Reading a Designed Interface on a Bacterial Monooxygenase

The target is an antibiotic biosynthesis monooxygenase from bacteria, and the sequence used may be only one domain of it. The binder is a small designed protein of 83 residues. It was altered by replacing a few side chains at a time, and each variant was compared with the reference, meaning the best design so far. Every structure and every ranking here comes from a prediction model, and none has been confirmed by experiment.

Target sequence: MGIARQYVLKAAPGRGDELATALRALADRVRAVPGCEGVEILGDLADEHRFVLLERWASMEAHKRSADLLPKDSFAEVMSILGAKPEAANLTPLHSS

Starting binder: MEEYKRLFDGKVVFARDEDGNEYALWAFVEDDKLILYDMPRDIEAEVLSIRKEGRAYRAIVRVNGKEIMILLSFLKAELEALQ

Folding the sequences together gives this model.
């Protein structure tokens, strides 16, 4: 069953553009992992520092394996830019059009 | 402990556990506790004690009810050199 991994991320003050750039680089790396079906980065129109990173995985198992398949420092640049704790969730798609 | 909370808060640290597993973790202070967060695995480790040990830091952390020792460094290369 396909799943979505969602992160809600907030950049430290003044670092929104930097976070967007780092997220694009992370997305390219994640997209290449076996079992990844897509990655989207969404910016909050009301808060220039708030972003959503949405990863689609063929299964929960594919997502779990990705942590071991990615270089150990894959998330380091993104984390270095954050101004608040990320919110993370594993989600099941209920509807797609 | 208070000085380490200030030093680590908002920083990325590189870690190695006793089994040789390596991590990039986000350190932050929440509810007067120093937490190390593994973003892709969604795992939090509470720092119980920490001391500087050469160029690195030795920490005892609680994760999932267990206490383990980890080595920490602000520089990936410093941690790798400790092998």

The site on the target combines nonpolar surface with charge. Y7, L9, F75, A76, M79, L82 and P86 offer mostly nonpolar contact, while R5, K72 and K85 are basic and D68, D73 and E77 are acidic. In the starting model, the binder's M39, in a loop, packed on target Y7, L9, F75 and M79. W26, on the second strand, packed on M79, L82, A84, K85 and P86, and its side chain hydrogen-bonded to the backbone of M79. V12 and F14 on the first strand met A76, with V12 also reaching M79 and S80. Around them, binder R41, E44 and K76 formed salt bridges with target D68, K85 and D73.

The first variant carried L25V + F28L + D42A, and it ranked lower than the reference. On the binder's second strand, L25 had only grazed target M79, and V25 made no steady contact. F28 had packed on K85, but L28 made only marginal contact there. D42, on the fourth strand, had lightly met R5 and A88, and A42 kept only R5. W26 also lost its hydrogen bond to M79. The smaller side chain at 28 probably covered less of the target. The starting design remained the reference.

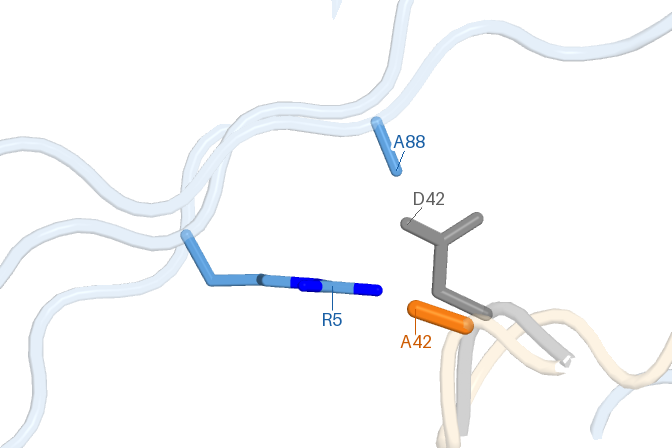
Close-up of D42A, with the old side chain in gray, the new one in orange and target residues R5 and A88 in blue. The close-ups each come from a single predicted structure, whose polar contacts are dashed; the text counts only contacts that most of the models share.

F14L + W26V + P40A + K76A came next, and this variant ranked about level with the reference. L14 lost the packing on target A76, V26 kept only M79 from W26's broad contact, and A76 of the binder lost the salt bridge with D73. A40, in the loop, still packed on the target's F75. Meanwhile the binder's F28 gained L82, G83 and A84, which may have offset some of the losses. With no gain in rank, none of the four was carried forward.

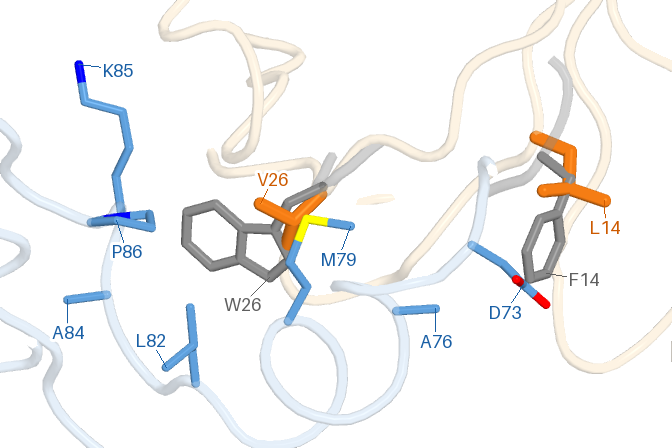
Close-up of F14L and W26V near target residues D73, A76, M79, L82, A84, K85 and P86.

The variant with E44D + L75F + L79R was a better predicted binder than the reference. D44, on the fourth strand, kept the salt bridge with target K85. In a loop where L75 had made no steady contact, F75 now packed on target A76 and E77, and the added aromatic surface is a plausible contributor. R79, on the second helix, made no steady contact, as L79 had not. Elsewhere F14 gained D73 and D42 gained A88, while K76 lost its salt bridge. All three replacements entered the new reference, though their separate effects are unknown.

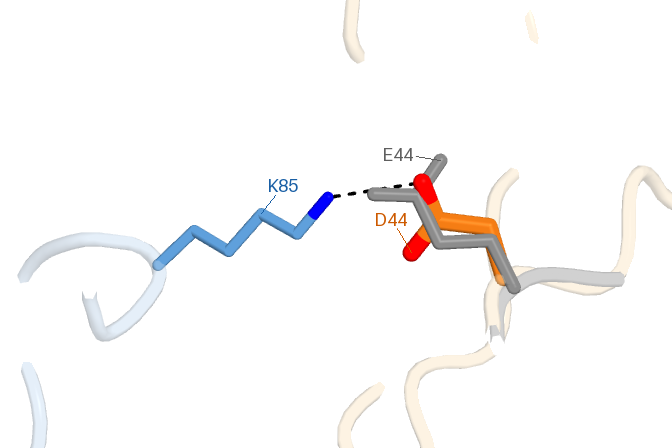
Close-up of E44D beside target residue K85.

E22N + F28I + M39L + F75Y gave a variant that ranked lower. N22 still packed on target K72, and Y75 still packed on A76 and E77. I28 barely met K85, where F28 had packed. M39 had by now covered Y7, L9, F75, V78, M79 and P86 of the target; L39 lost L9 and V78, although its backbone gained a hydrogen bond to R5. Leucine's shorter reach may explain that narrower contact. The reference was unchanged.

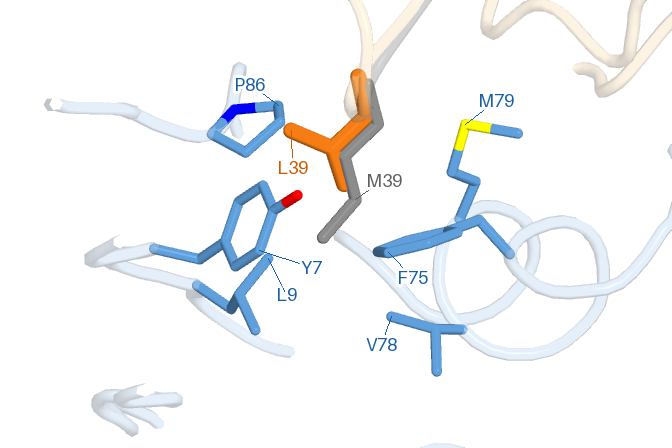
Close-up of M39L among target residues Y7, L9, F75, V78, M79 and P86.

With M39E + R79H, the variant ranked far lower. E39 gained a salt bridge with target R5 and a hydrogen bond to Y7, yet it packed only on Y7 and F75, giving up L9, V78, M79 and P86. The neighboring P40 also lost its packing on the target's F75. Position 79 made no steady contact before or after. A charged side chain in such largely nonpolar surroundings probably cost more than its new polar contacts returned. Neither replacement was kept.

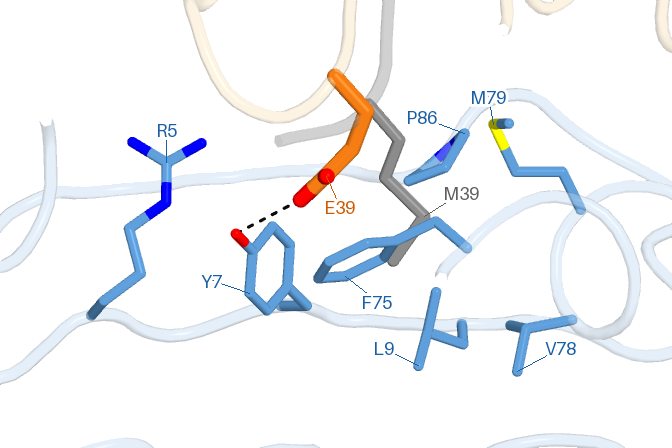
Close-up of M39E among target residues R5, Y7, L9, F75, V78, M79 and P86.

M39I + R79H kept position 39 nonpolar, but this variant also ranked far lower than the reference. I39 held on to target Y7, F75, M79 and P86 and lost L9 and V78, while its backbone gained a hydrogen bond to R5. H79 again made no steady contact. Isoleucine is shorter than methionine and branched, so it may not have reached all the same neighbors. The size of the drop is still more than these modest contact changes clearly explain. M39 stayed.

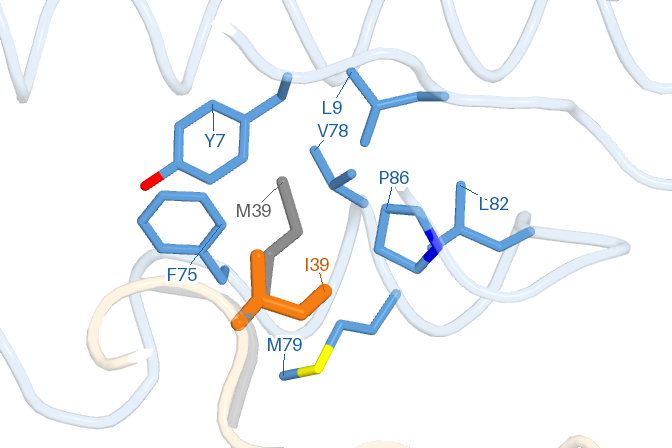
Close-up of M39I among target residues Y7, L9, F75, V78, M79, L82 and P86.

The variant with F14R + E22N + M39G was a far poorer predicted binder. In the reference, F14 packed on target D73, E22 on K72, and M39 on its wide nonpolar group. The model could not place this variant reliably, so no new contacts can be described. Glycine has no side chain to replace methionine's packing, which may have contributed, but the three effects cannot be separated. The reference stood.

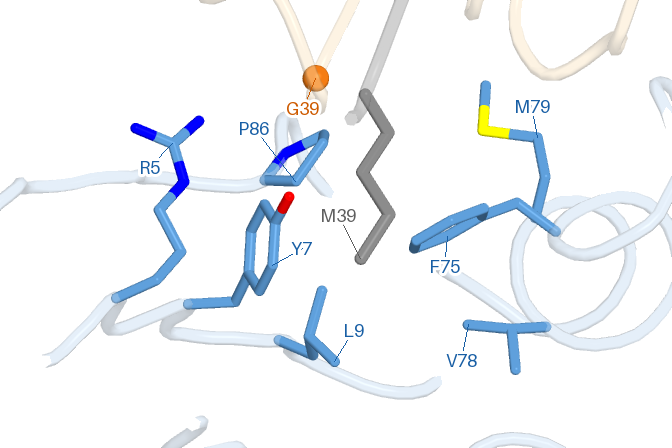
Close-up of M39G near target residues R5, Y7, L9, F75, V78, M79 and P86.

V12K + D44E + F75M + R79L produced another variant that ranked far lower. V12 had packed on target A76, M79 and S80; K12 instead hydrogen-bonded through its side chain to the backbone of L82. E44 made no steady contact, so the salt bridge with K85 was gone, and M75 only grazed A76. L79 touched nothing steadily. Exchanging nonpolar packing for a charged side chain at 12 was probably unfavorable, though it was one of several losses. All four replacements were dropped.

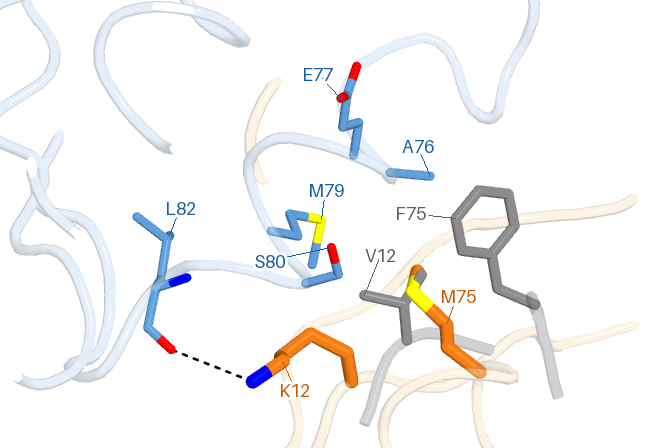
Close-up of V12K and F75M near target residues A76, E77, M79, S80 and L82.

In the variant with M39N + P40I + D44W, the ranking again fell far below the reference. N39 formed hydrogen bonds with target R5 and Y7 but lost all of methionine's packing. I40 left the target's F75 for H63, K64 and A67. W44 packed on K85 without the salt bridge that D44 had made. The whole binder shifted on the target, so the changes cannot be assigned to single positions. A polar side chain at 39 was probably a poor substitute for nonpolar packing. The reference was retained.

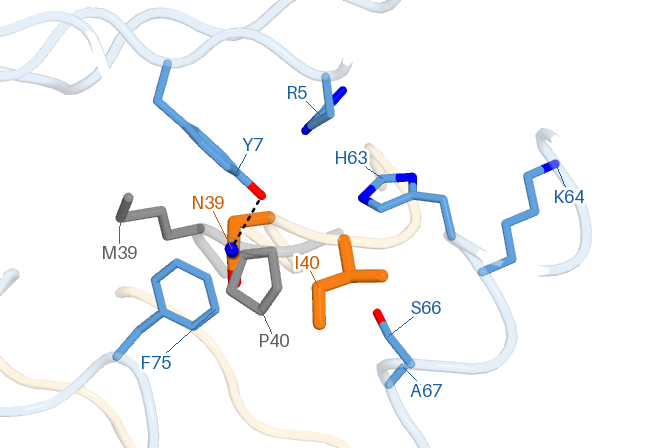
Close-up of M39N and P40I near target residues R5, Y7, H63, K64, S66, A67 and F75.

W26R + Y37H + N64Q + E78K made a variant that ranked higher than the reference. R26 packed on target M79 alone, giving up L82, A84 and K85, but its side chain hydrogen-bonded to the backbone of both M79 and L82. H37, on the third strand, kept Y37's packing on K85 and P86. Q64 and K78 made no steady contact. F28 gained A84 and P86, and E30 gained a salt bridge with K85. Arginine's polar reach may have compensated for tryptophan's lost surface. All four replacements were carried forward.

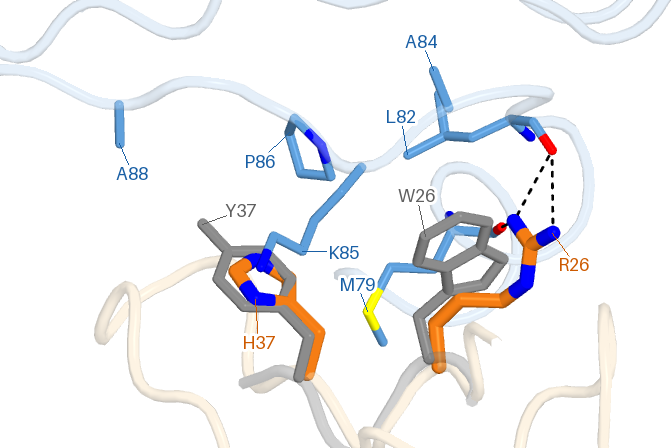
Close-up of W26R and Y37H near target residues M79, L82, A84, K85, P86 and A88.

Against that new reference, F14N + A24D + H37E ranked far lower. N14 lost a marginal contact with target D73. A24, on the second strand, had lightly touched K72, D73, A76 and M79; D24 packed on A76. E37 kept P86 but not K85, despite the opposite charges. R26 lost its hydrogen bond to M79, and F28 lost A84 and P86. D42 did gain a salt bridge with R5. An acid at 24, close to the target's D73, may have been unfavorable. Nothing was kept.

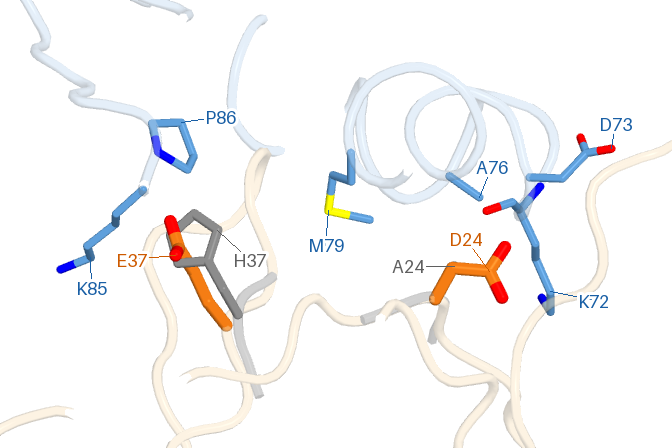
Close-up of A24D and H37E near target residues K72, D73, A76, M79, K85 and P86.

R26F + E30R also gave a far poorer predicted binder. F26 packed on target M79, A84, K85 and P86, a wider contact than R26 had made, but it lost both side-chain hydrogen bonds to the backbone of M79 and L82. On the same strand, E30 had formed a salt bridge with K85, and R30 put a like charge close to it. That repulsion is a likely part of the drop, though the loss at 26 came with it. R26 and E30 remained in the reference.

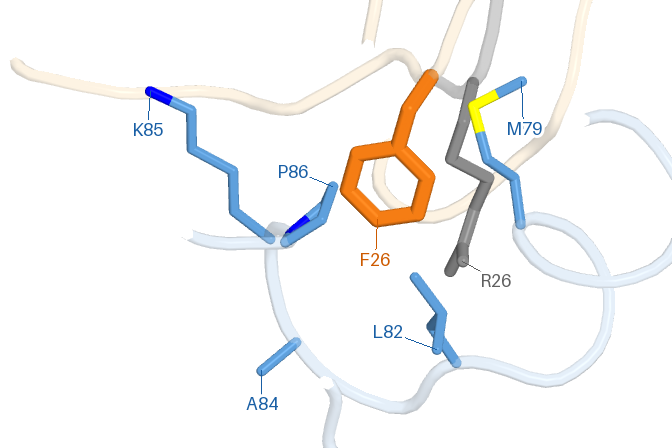
Close-up of R26F near target residues M79, L82, A84, K85 and P86.

A variant with V12I + L25A + H37Q + M39F ranked far lower. In the reference, V12 packed on target A76, M79 and S80, L25 grazed M79, H37 met K85 and P86, and M39 covered its broad nonpolar group. The predicted placement was too uncertain to show what replaced these contacts. Phenylalanine is nonpolar but bulkier and more rigid than methionine, so a poorer fit at 39 is possible, not established. The reference did not change.

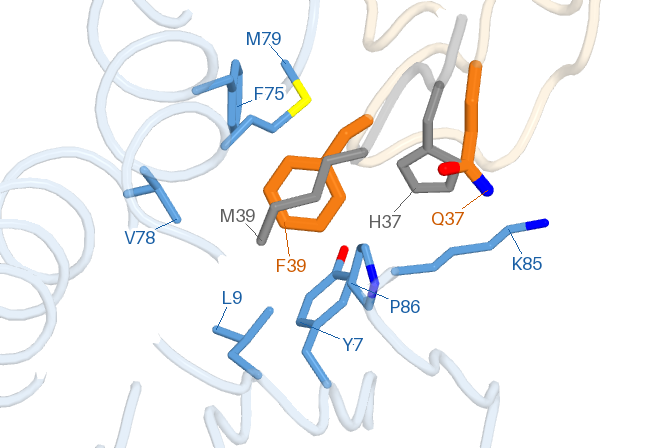
Close-up of H37Q and M39F near target residues Y7, L9, F75, V78, M79, K85 and P86.

E22L + A77S yielded a variant that ranked higher. E22, on the second strand, had only lightly touched target K72, whereas L22 packed on it. S77, in a loop, made slight contact with E77 and S80, where A77 had made none that was steady. The binder's F14 regained D73 and its F75 packed on A76 and E77, while D42 lost A88 and K76 lost its salt bridge with D73. Leucine probably packed against the nonpolar part of the lysine side chain. Both replacements joined the reference.

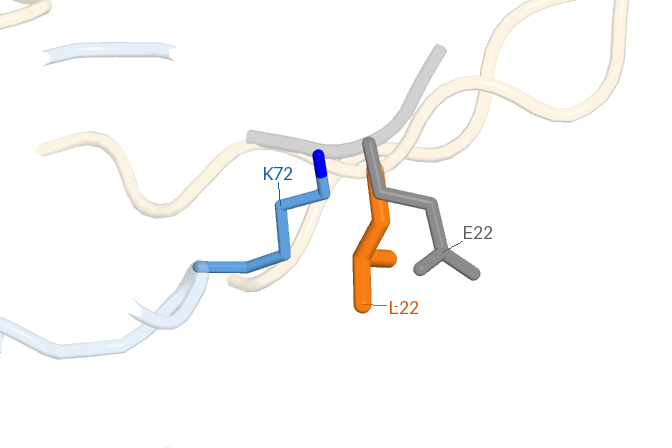
Close-up of E22L beside target residue K72.

L25F + R26F + F75E + K78R ranked far below this reference. F25 still only brushed target M79. F26 again gained packing on A84, K85 and P86 while losing the hydrogen bonds to M79 and L82. E75 lost F75's packing on A76 and E77, and R78 lost K78's packing and backbone hydrogen bond to E77. L22 moved from K72 to D73. Placing an acid at 75, near the target's E77, probably hurt, but four replacements acted together. None was adopted.

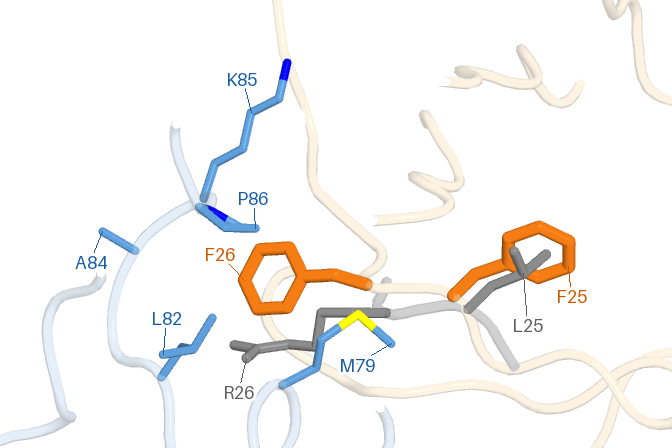
Close-up of L25F and R26F near target residues M79, L82, A84, K85 and P86.

The variant with V12I + L22M + A24S + L25Q was likewise a far poorer predicted binder. I12 kept target A76, M79 and S80, M22 kept K72, and Q25 kept its faint touch on M79. S24 exchanged several light contacts for a side-chain hydrogen bond to the backbone of K72. These contacts do not account for so large a drop. The reference was left as it was.

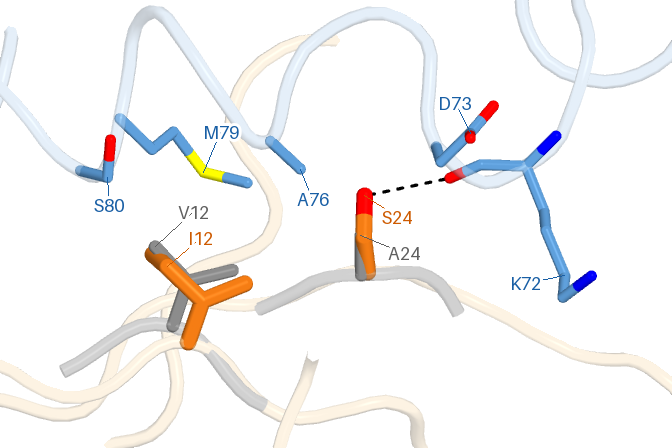
Close-up of V12I and A24S near target residues K72, D73, A76, M79 and S80.

V12D + F75V ranked far lower as well. Both original side chains had packed on the target, V12 on A76, M79 and S80, and F75 on A76 and E77. No dependable placement emerged for the variant, so its contacts are unknown. Aspartate's charge was probably a poor match for the nonpolar packing at 12, while valine offered less surface than phenylalanine at 75. V12 and F75 were retained.

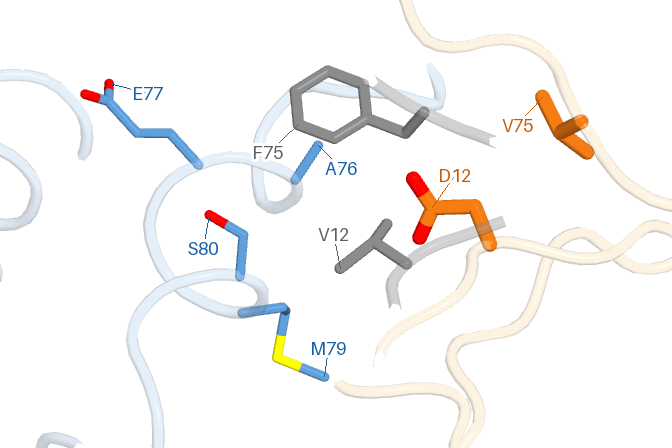
Close-up of V12D and F75V near target residues A76, E77, M79 and S80.

V12F + F28L also led to a variant ranked far below the reference. V12 had its usual three neighbors on the target, and F28 packed on A84, K85 and P86. Here too the model gave no reliable arrangement. Phenylalanine may have been too large for the space valine occupied, but leucine's smaller surface at 28 could equally have mattered. Neither replacement was carried forward.

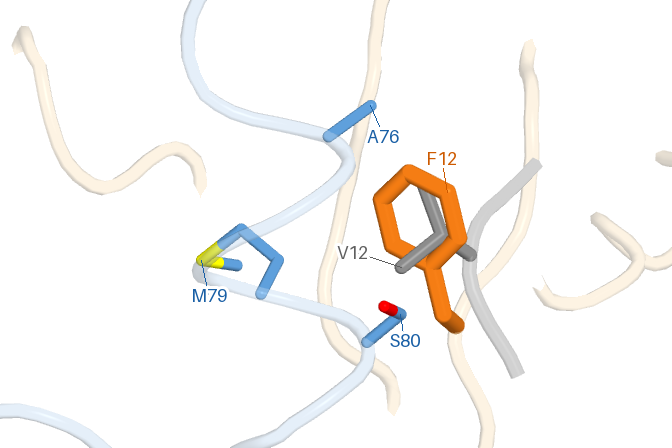
Close-up of V12F near target residues A76, M79 and S80.

V12I + K78E ranked far lower than the reference. I12 kept target M79 and S80 but lost A76. K78, on the second helix, had packed on E77 and hydrogen-bonded to it through its backbone, and E78 did neither. F14 lost D73, and the binder's F75 moved from E77 to D73. The like charges of E78 and the target's E77 offer a plausible reason, though the change at 12 cannot be excluded. The reference kept V12 and K78.

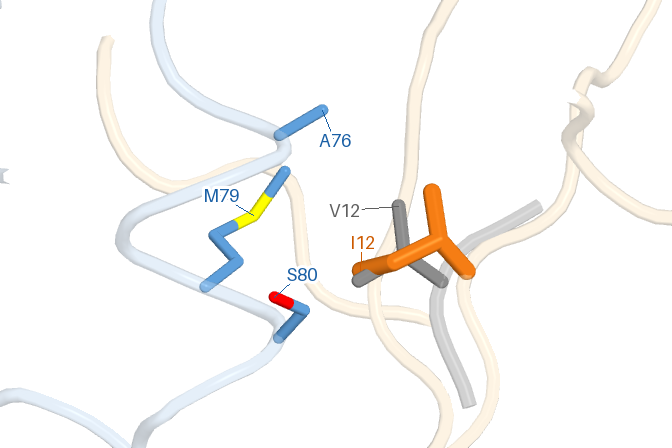
Close-up of V12I near target residues A76, M79 and S80.

The best design overall was therefore the variant that introduced E22L + A77S. Relative to the starting binder it carries E22L, W26R, Y37H, E44D, N64Q, L75F, A77S, E78K and L79R, and it ranked far higher. Its interface was predicted with confidence.

Final binder: MEEYKRLFDGKVVFARDEDGNLYALRAFVEDDKLILHDMPRDIDAEVLSIRKEGRAYRAIVRVQGKEIMILLSFFKSKREALQ

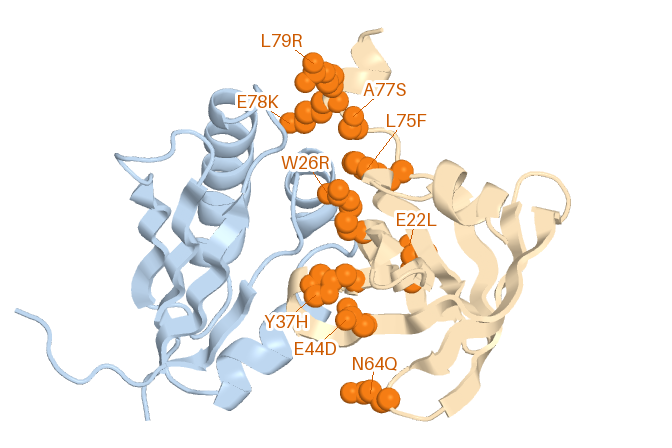
The whole final complex, with the target in pale blue, the binder in pale orange and the side chains that differ from the start as orange spheres.

Taken together, the predictions favor a binder that matches this target's nonpolar surface closely and places charge only where it meets an opposite partner. Position 39 calls for methionine, which packs on target Y7, L9, F75, V78, M79 and P86; leucine, isoleucine, phenylalanine, glycine, asparagine and glutamate all appeared in lower-ranked variants. Position 12 favors valine against A76, M79 and S80, since lysine, aspartate, phenylalanine and isoleucine all accompanied large drops.

At 26, arginine that hydrogen-bonds to the backbone of M79 and L82 is preferred, and phenylalanine did poorly twice despite wider packing. Phenylalanine suits 28, beside A84, K85 and P86, and 75, beside A76 and E77. Leucine at 22 packs on K72, and histidine at 37 fits K85 and P86. Acids at 30 and 44 pair with K85, with aspartate the choice at 44. R41, never varied, pairs with D68.

The things to avoid are polar or charged side chains at 12 and 39, a basic one at 30, and acids near the target's D73 or E77. Because every variant combined replacements, these preferences are inferences about positions, not measured contributions.